User: This site on PqqD, the pyrroloquinoline quinone biosynthesis peptide chaperone from Alphaproteobacteria, combines an exposed strand edge, nonpolar side chains and scattered charges. How does a nanobody satisfy all three?

Target: MRPEIAAGSVPRLPRHVKLRHDKARDRWLILVPERVLVPDDTAVAVLSRVDGTRSVQEIAEDLAQTYQAPVDVILKDSVALLQDLADKGFLAVTEANHA

Starting nanobody: QVQLVETGGGLVQPGGSLRLSCTASGFTFSSHAMNWVRQAPGKGLEWLSGISGSGSITYYADSVKGRFTISRDNAKNTLYLQMNSLQPDDTAVYFCAKEPESSGIMEVSVGAADYWGQGTQVTVSS

Reply: Its CDR3 loop forms backbone hydrogen bonds with target V36, V38 and D40 and sets a side chain between that strand and a helix. CDR2 and nearby framework residues lie around target R25. Numbering is sequential along each chain, not an antibody scheme. All structures and outcomes here are computed predictions, untested by experiment.

User: In the first trial, does S56D with Y59L make the nanobody a weaker binder?

Reply: Yes, it is predicted to be weaker. Binder S56 has no steady contact, whereas Y59 rests against target R25, L29 and V38. The variant has no reliable pose, so losing that packing is only a possible cause. The starting design remains the parent sequence, the best so far, on which the next trial builds.

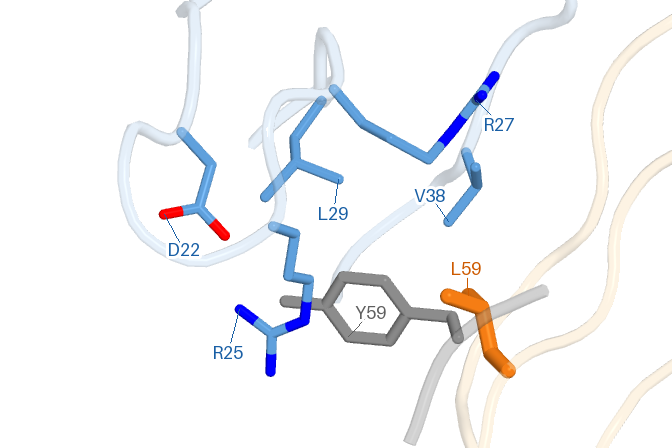
Y59L near target R25, L29 and V38, with the old side chain gray, the new one orange and target residues blue. Only one of the repeated predictions is pictured each time, with dashes for its possible hydrogen bonds; the text follows the consensus of the predictions, so the two can differ.

User: Should I prioritize E107D with V108A?

Reply: Yes, predicted binding rises, and both replacements enter the parent sequence. Binder D107 keeps the salt bridge to target R35 but gives up the one to K88. Binder A108 retains valine's backbone bond and packing with target V36. Shorter side chains may fit this strand better, though neither replacement can be credited alone.

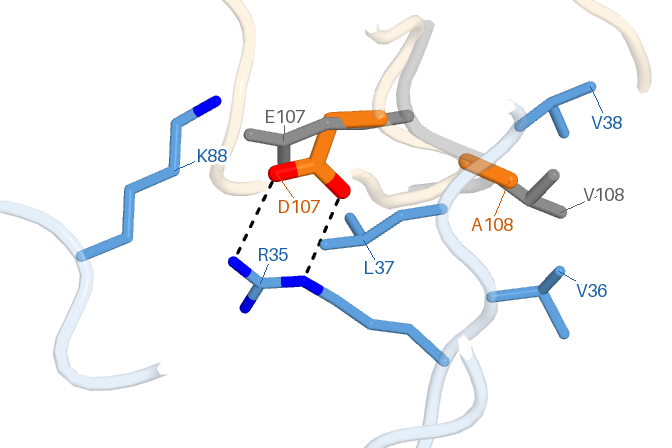
E107D and V108A with target R35, V36, L37 and K88.

User: Does S103F with I105Y leave affinity unchanged?

Reply: No, predicted affinity increases, and both are carried forward. Binder position 103 trades contact with target L81 for packing against A80 and a backbone hydrogen bond to D84. Binder Y105 keeps isoleucine's contacts with target L37, P39, L81 and L85, loses I30, and adds hydrogen bonds to D84 and K88. Tyrosine plausibly suits a greasy pocket with a charged rim.

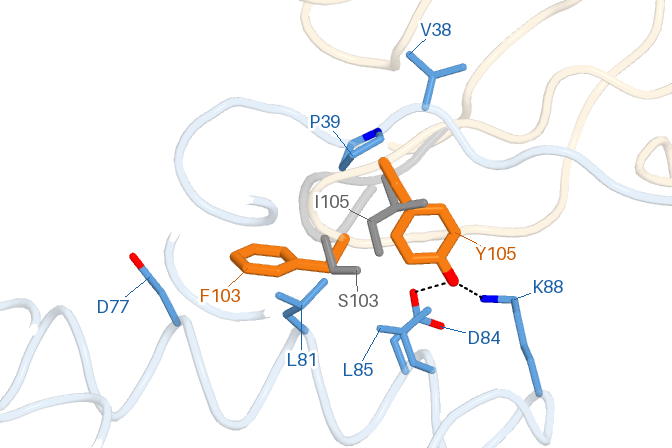
I105Y and S103F with target P39, L81, D84, L85 and K88.

User: Does binding get worse or better with F103H and M106G?

Reply: Much worse, by prediction. Binder H103 keeps phenylalanine's contacts, while G106 keeps the backbone bond to target V38 but loses methionine's packing there. Binder Y59 also lets go of target R25 and R27. Glycine may loosen the paired strand, but its effect is not isolated.

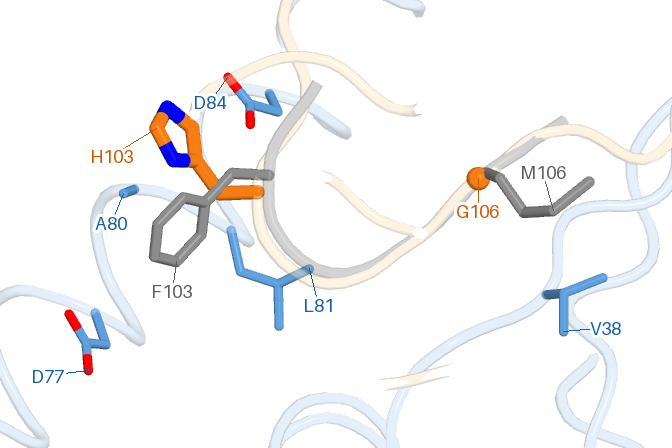
F103H and M106G with target V38, A80 and D84.

User: How does I57Y with Y105F alter recognition of the target?

Reply: Predicted recognition worsens sharply. In the parent sequence, I57 touches target V38 and D40, and Y105 hydrogen-bonds to target D84 and K88. Phenylalanine lacks the hydroxyl for those bonds, but with no dependable pose, either replacement could be responsible.

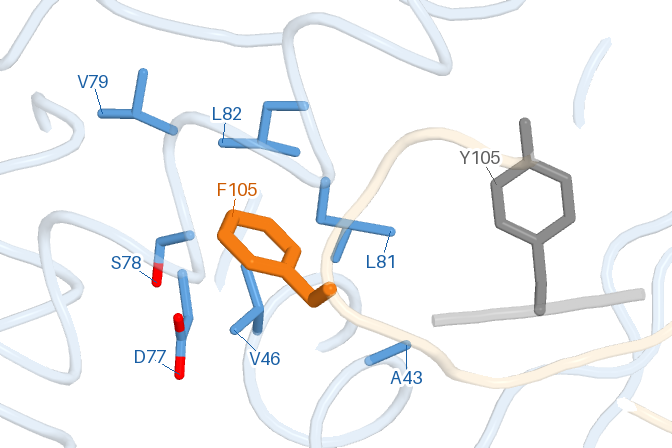
Y105F laid onto the earlier design's pose, near target A43, D77 and L81.

User: Does Y59L with G104N weaken the binder?

Reply: Yes, it is expected to be far weaker. Binder N104 adds a hydrogen bond and packing with target D40, but L59 loses target R25 and L29. Binder F103 also loses its bond to target D84, and M106 its packing against target V38. The local gain apparently cannot offset these losses.

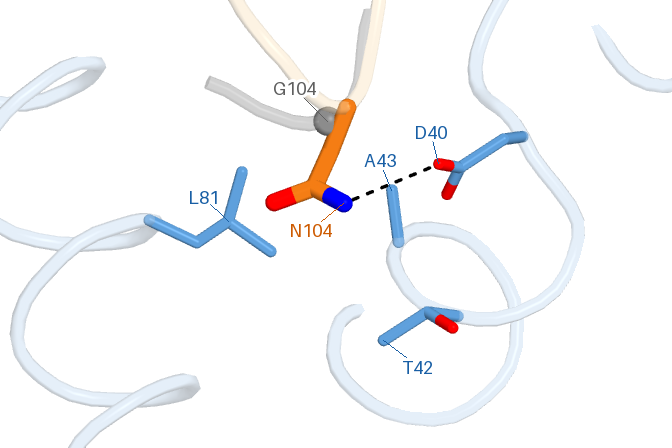
G104N with target D40, T42, A43 and L81.

User: Is Y105F with D107N worth prioritizing?

Reply: No, predicted binding falls steeply. The pair removes the hydroxyl that bonds to target D84 and K88 and the charge that pairs with target R35. Either loss could matter, and the variant's placement is too uncertain to say more.

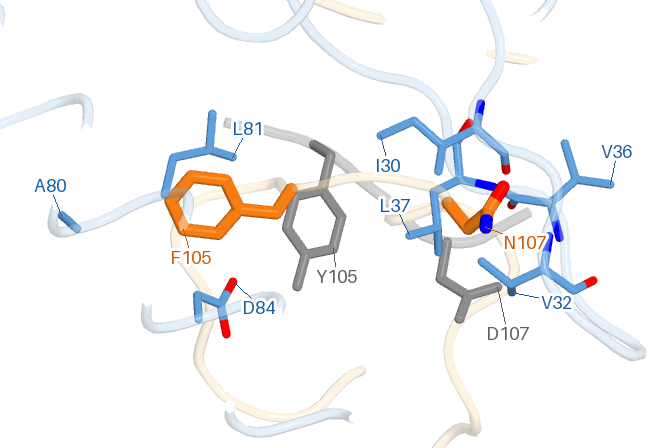
Y105F and D107N laid onto the earlier design's pose, near target L37, L81 and D84.

User: Does affinity stay intact with E101P and Y105W?

Reply: No, computed affinity drops greatly, and no trustworthy pose emerges. Binder E101 only grazes target D84 and K88, but proline could distort the loop. Tryptophan is bulkier than Y105 and lacks its hydroxyl, so it may fit the pocket poorly.

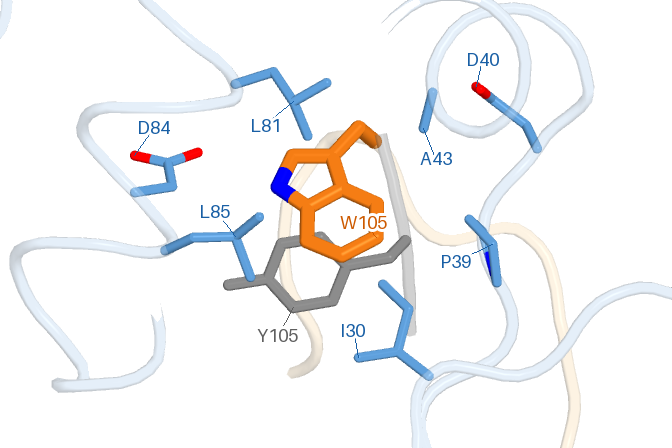
Y105W with target P39, L81, D84 and L85.

User: Is binding worse or better with Y59L alone?

Reply: Worse, according to the prediction. Binder Y59 hydrogen-bonds to target R25 and lies against R25, R27, L29 and V38, whereas leucine reaches only V38. Binder M106 and S109 lose packing too. This trial isolates the replacement and suggests that the patch favors a broad ring with a polar tip.

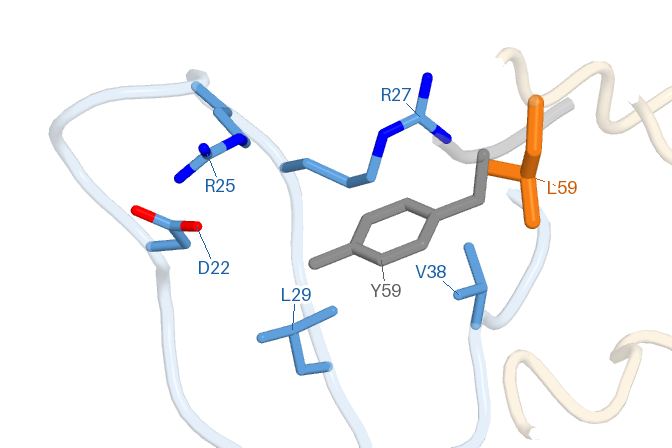
Y59L with target R25, R27, L29 and V38.

User: What does E99R do to recognition?

Reply: Modelled recognition becomes far worse. Binder E99 has no steady target contact and the variant cannot be placed reliably, so contacts do not explain this. Reversing the charge might disturb the base of CDR3.

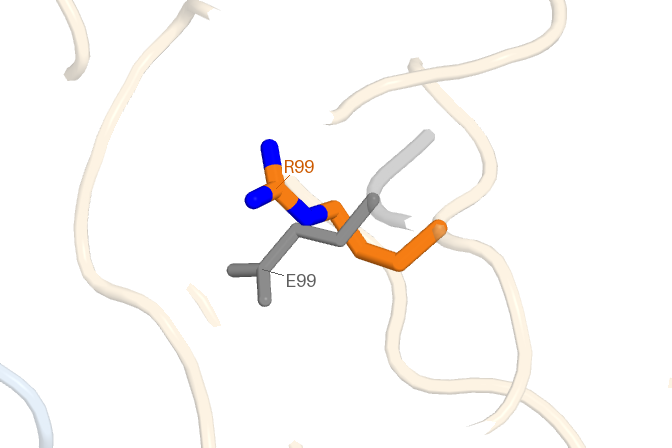
E99R, with no target residue close enough to be drawn.

User: Would I57A with S109G give a weaker binder?

Reply: Yes, a much weaker one is predicted. Binder A57 only brushes target V38 and D40, where isoleucine packs, and G109 loses serine's contact with target R35. Trimming both side chains probably removes support at two separate parts of the interface.

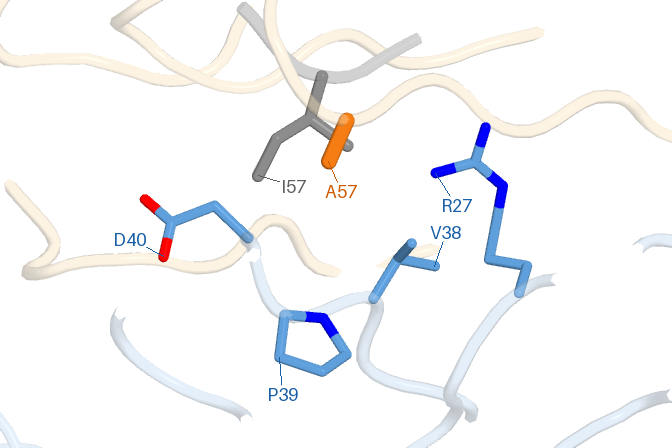
I57A with target R27, V38, P39 and D40.

User: Should A112G be a priority when choosing binders to make?

Reply: Yes, predicted binding rises, and G112 joins the parent sequence. Alanine and glycine both merely skim target R35, so contacts do not account for the gain. Glycine may let the loop adopt a more comfortable backbone shape.

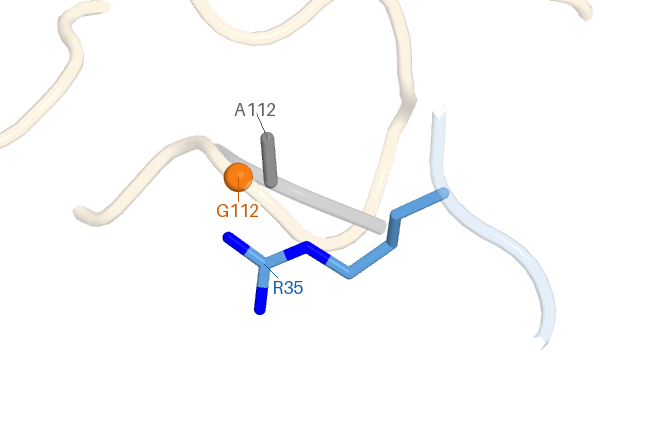
A112G beside target R35.

User: Does A108L preserve affinity?

Reply: No, predicted affinity drops sharply. Binder L108 keeps the backbone bond and packing with target V36 and adds contact with V38. However, binder T58 loses its backbone hydrogen bond to target R27, and S109 its contact with target R35. The extra bulk may shift the binder out of position.

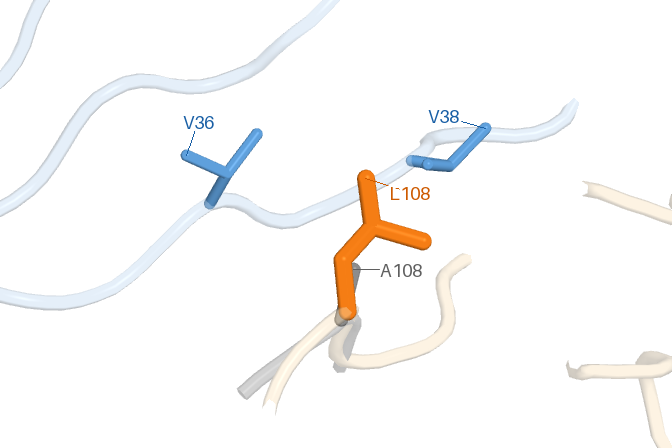
A108L with target V36 and V38.

User: Do S102D and Y105H make binding worse or better?

Reply: Far worse, the prediction says, with no reliable pose. Binder S102 sits at the fringe of target D84 and K88, where aspartate might be repelled by D84. At binder position 105, the shorter, more polar histidine may fail to span the pocket as tyrosine does.

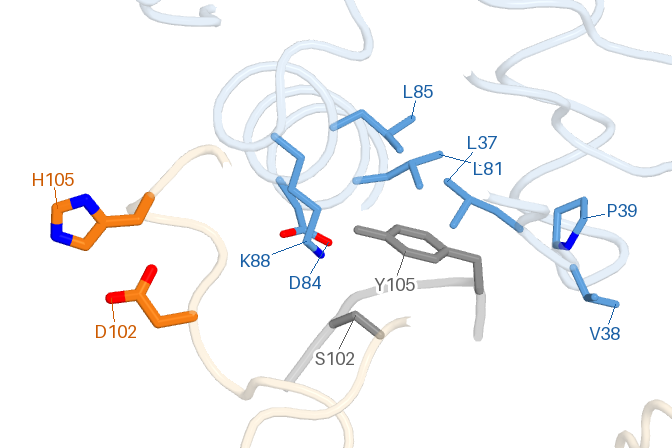
Y105H and S102D laid onto the earlier design's pose, near target L37, D84 and K88.

User: How do F103R and Y105R affect recognition?

Reply: Computed recognition deteriorates greatly. The parent sequence's rings cover target A80 and the leucine-lined pocket. Arginines could in principle pair with target D84, but burying charge among leucines is probably costly. There is no credible pose to confirm that.

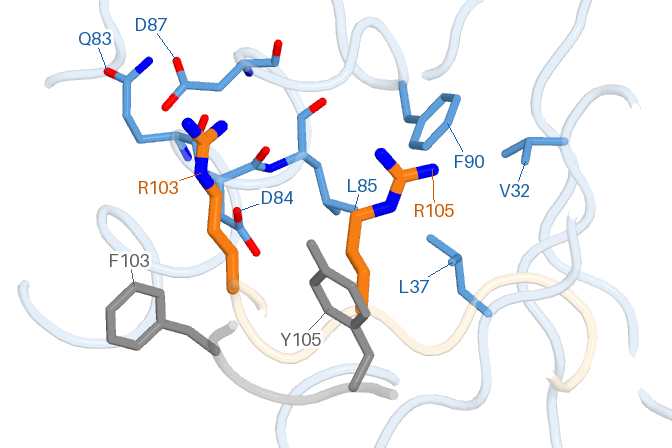
Y105R and F103R laid onto the earlier design's pose, near target L37, D84 and L85.

User: Is the binder weaker with G104H and A108F?

Reply: Yes, it is predicted to be far weaker. Binder H104 gains hydrogen bonds to target D40 and D77, but F108 loses the backbone bond to target V36 and lies against V38 instead. Binder I57 and T58 also lose their earlier contacts. Crowding at position 108 would agree with A108L, though H104 may contribute.

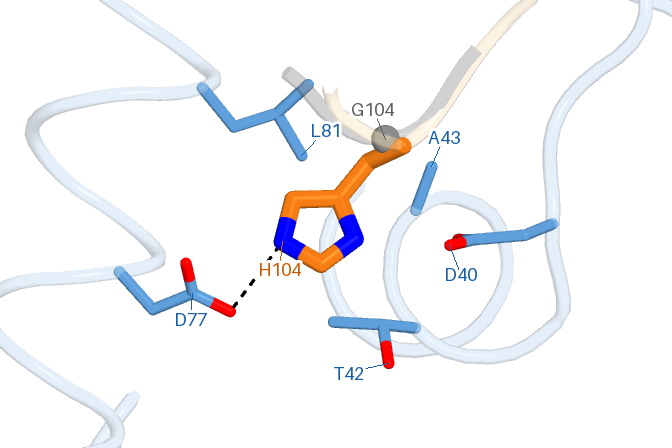
G104H with target D40, T42, D77 and L81.

User: Which design is best overall, and what does this target want?

Reply: The best carries S103F, I105Y, E107D, V108A and A112G, and is predicted to bind far better than the start, with a confidently modelled interface.

Final nanobody: QVQLVETGGGLVQPGGSLRLSCTASGFTFSSHAMNWVRQAPGKGLEWLSGISGSGSITYYADSVKGRFTISRDNAKNTLYLQMNSLQPDDTAVYFCAKEPESFGYMDASVGGADYWGQGTQVTVSS

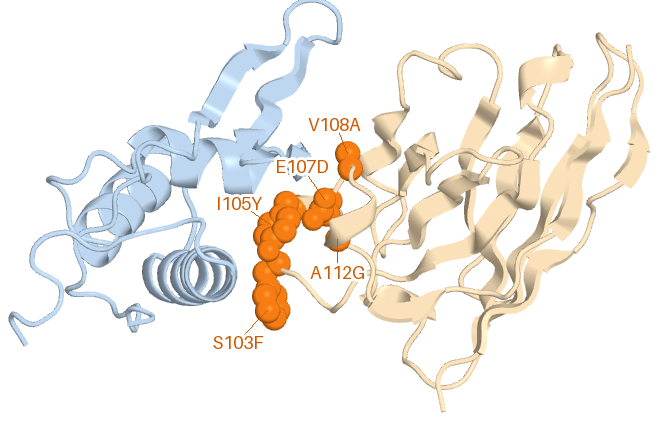
The final complex, with the target pale blue, the binder pale orange and side chains that differ from the start as orange spheres.

The predictions favor a CDR3 whose G104, M106 and A108 pair through their backbones with target D40, V38 and V36. Around that pairing, they favor tyrosine at binder 105 to fill the nonpolar pocket and bond to target D84 and K88, phenylalanine at 103 against the target helix, a short acid at 107 for target R35, and glycine at 112. In CDR2, they favor Y59 against target R25 and a nonpolar side chain such as I57 against target V38.

They disfavor bulk at binder 108, leucine at 59 and arginine at 99. Replacing Y105, enlarging G104 or trimming I57, M106 or S109 also looks unfavorable, though that evidence comes only from paired replacements. Added contacts do not by themselves improve predicted binding when existing ones are lost.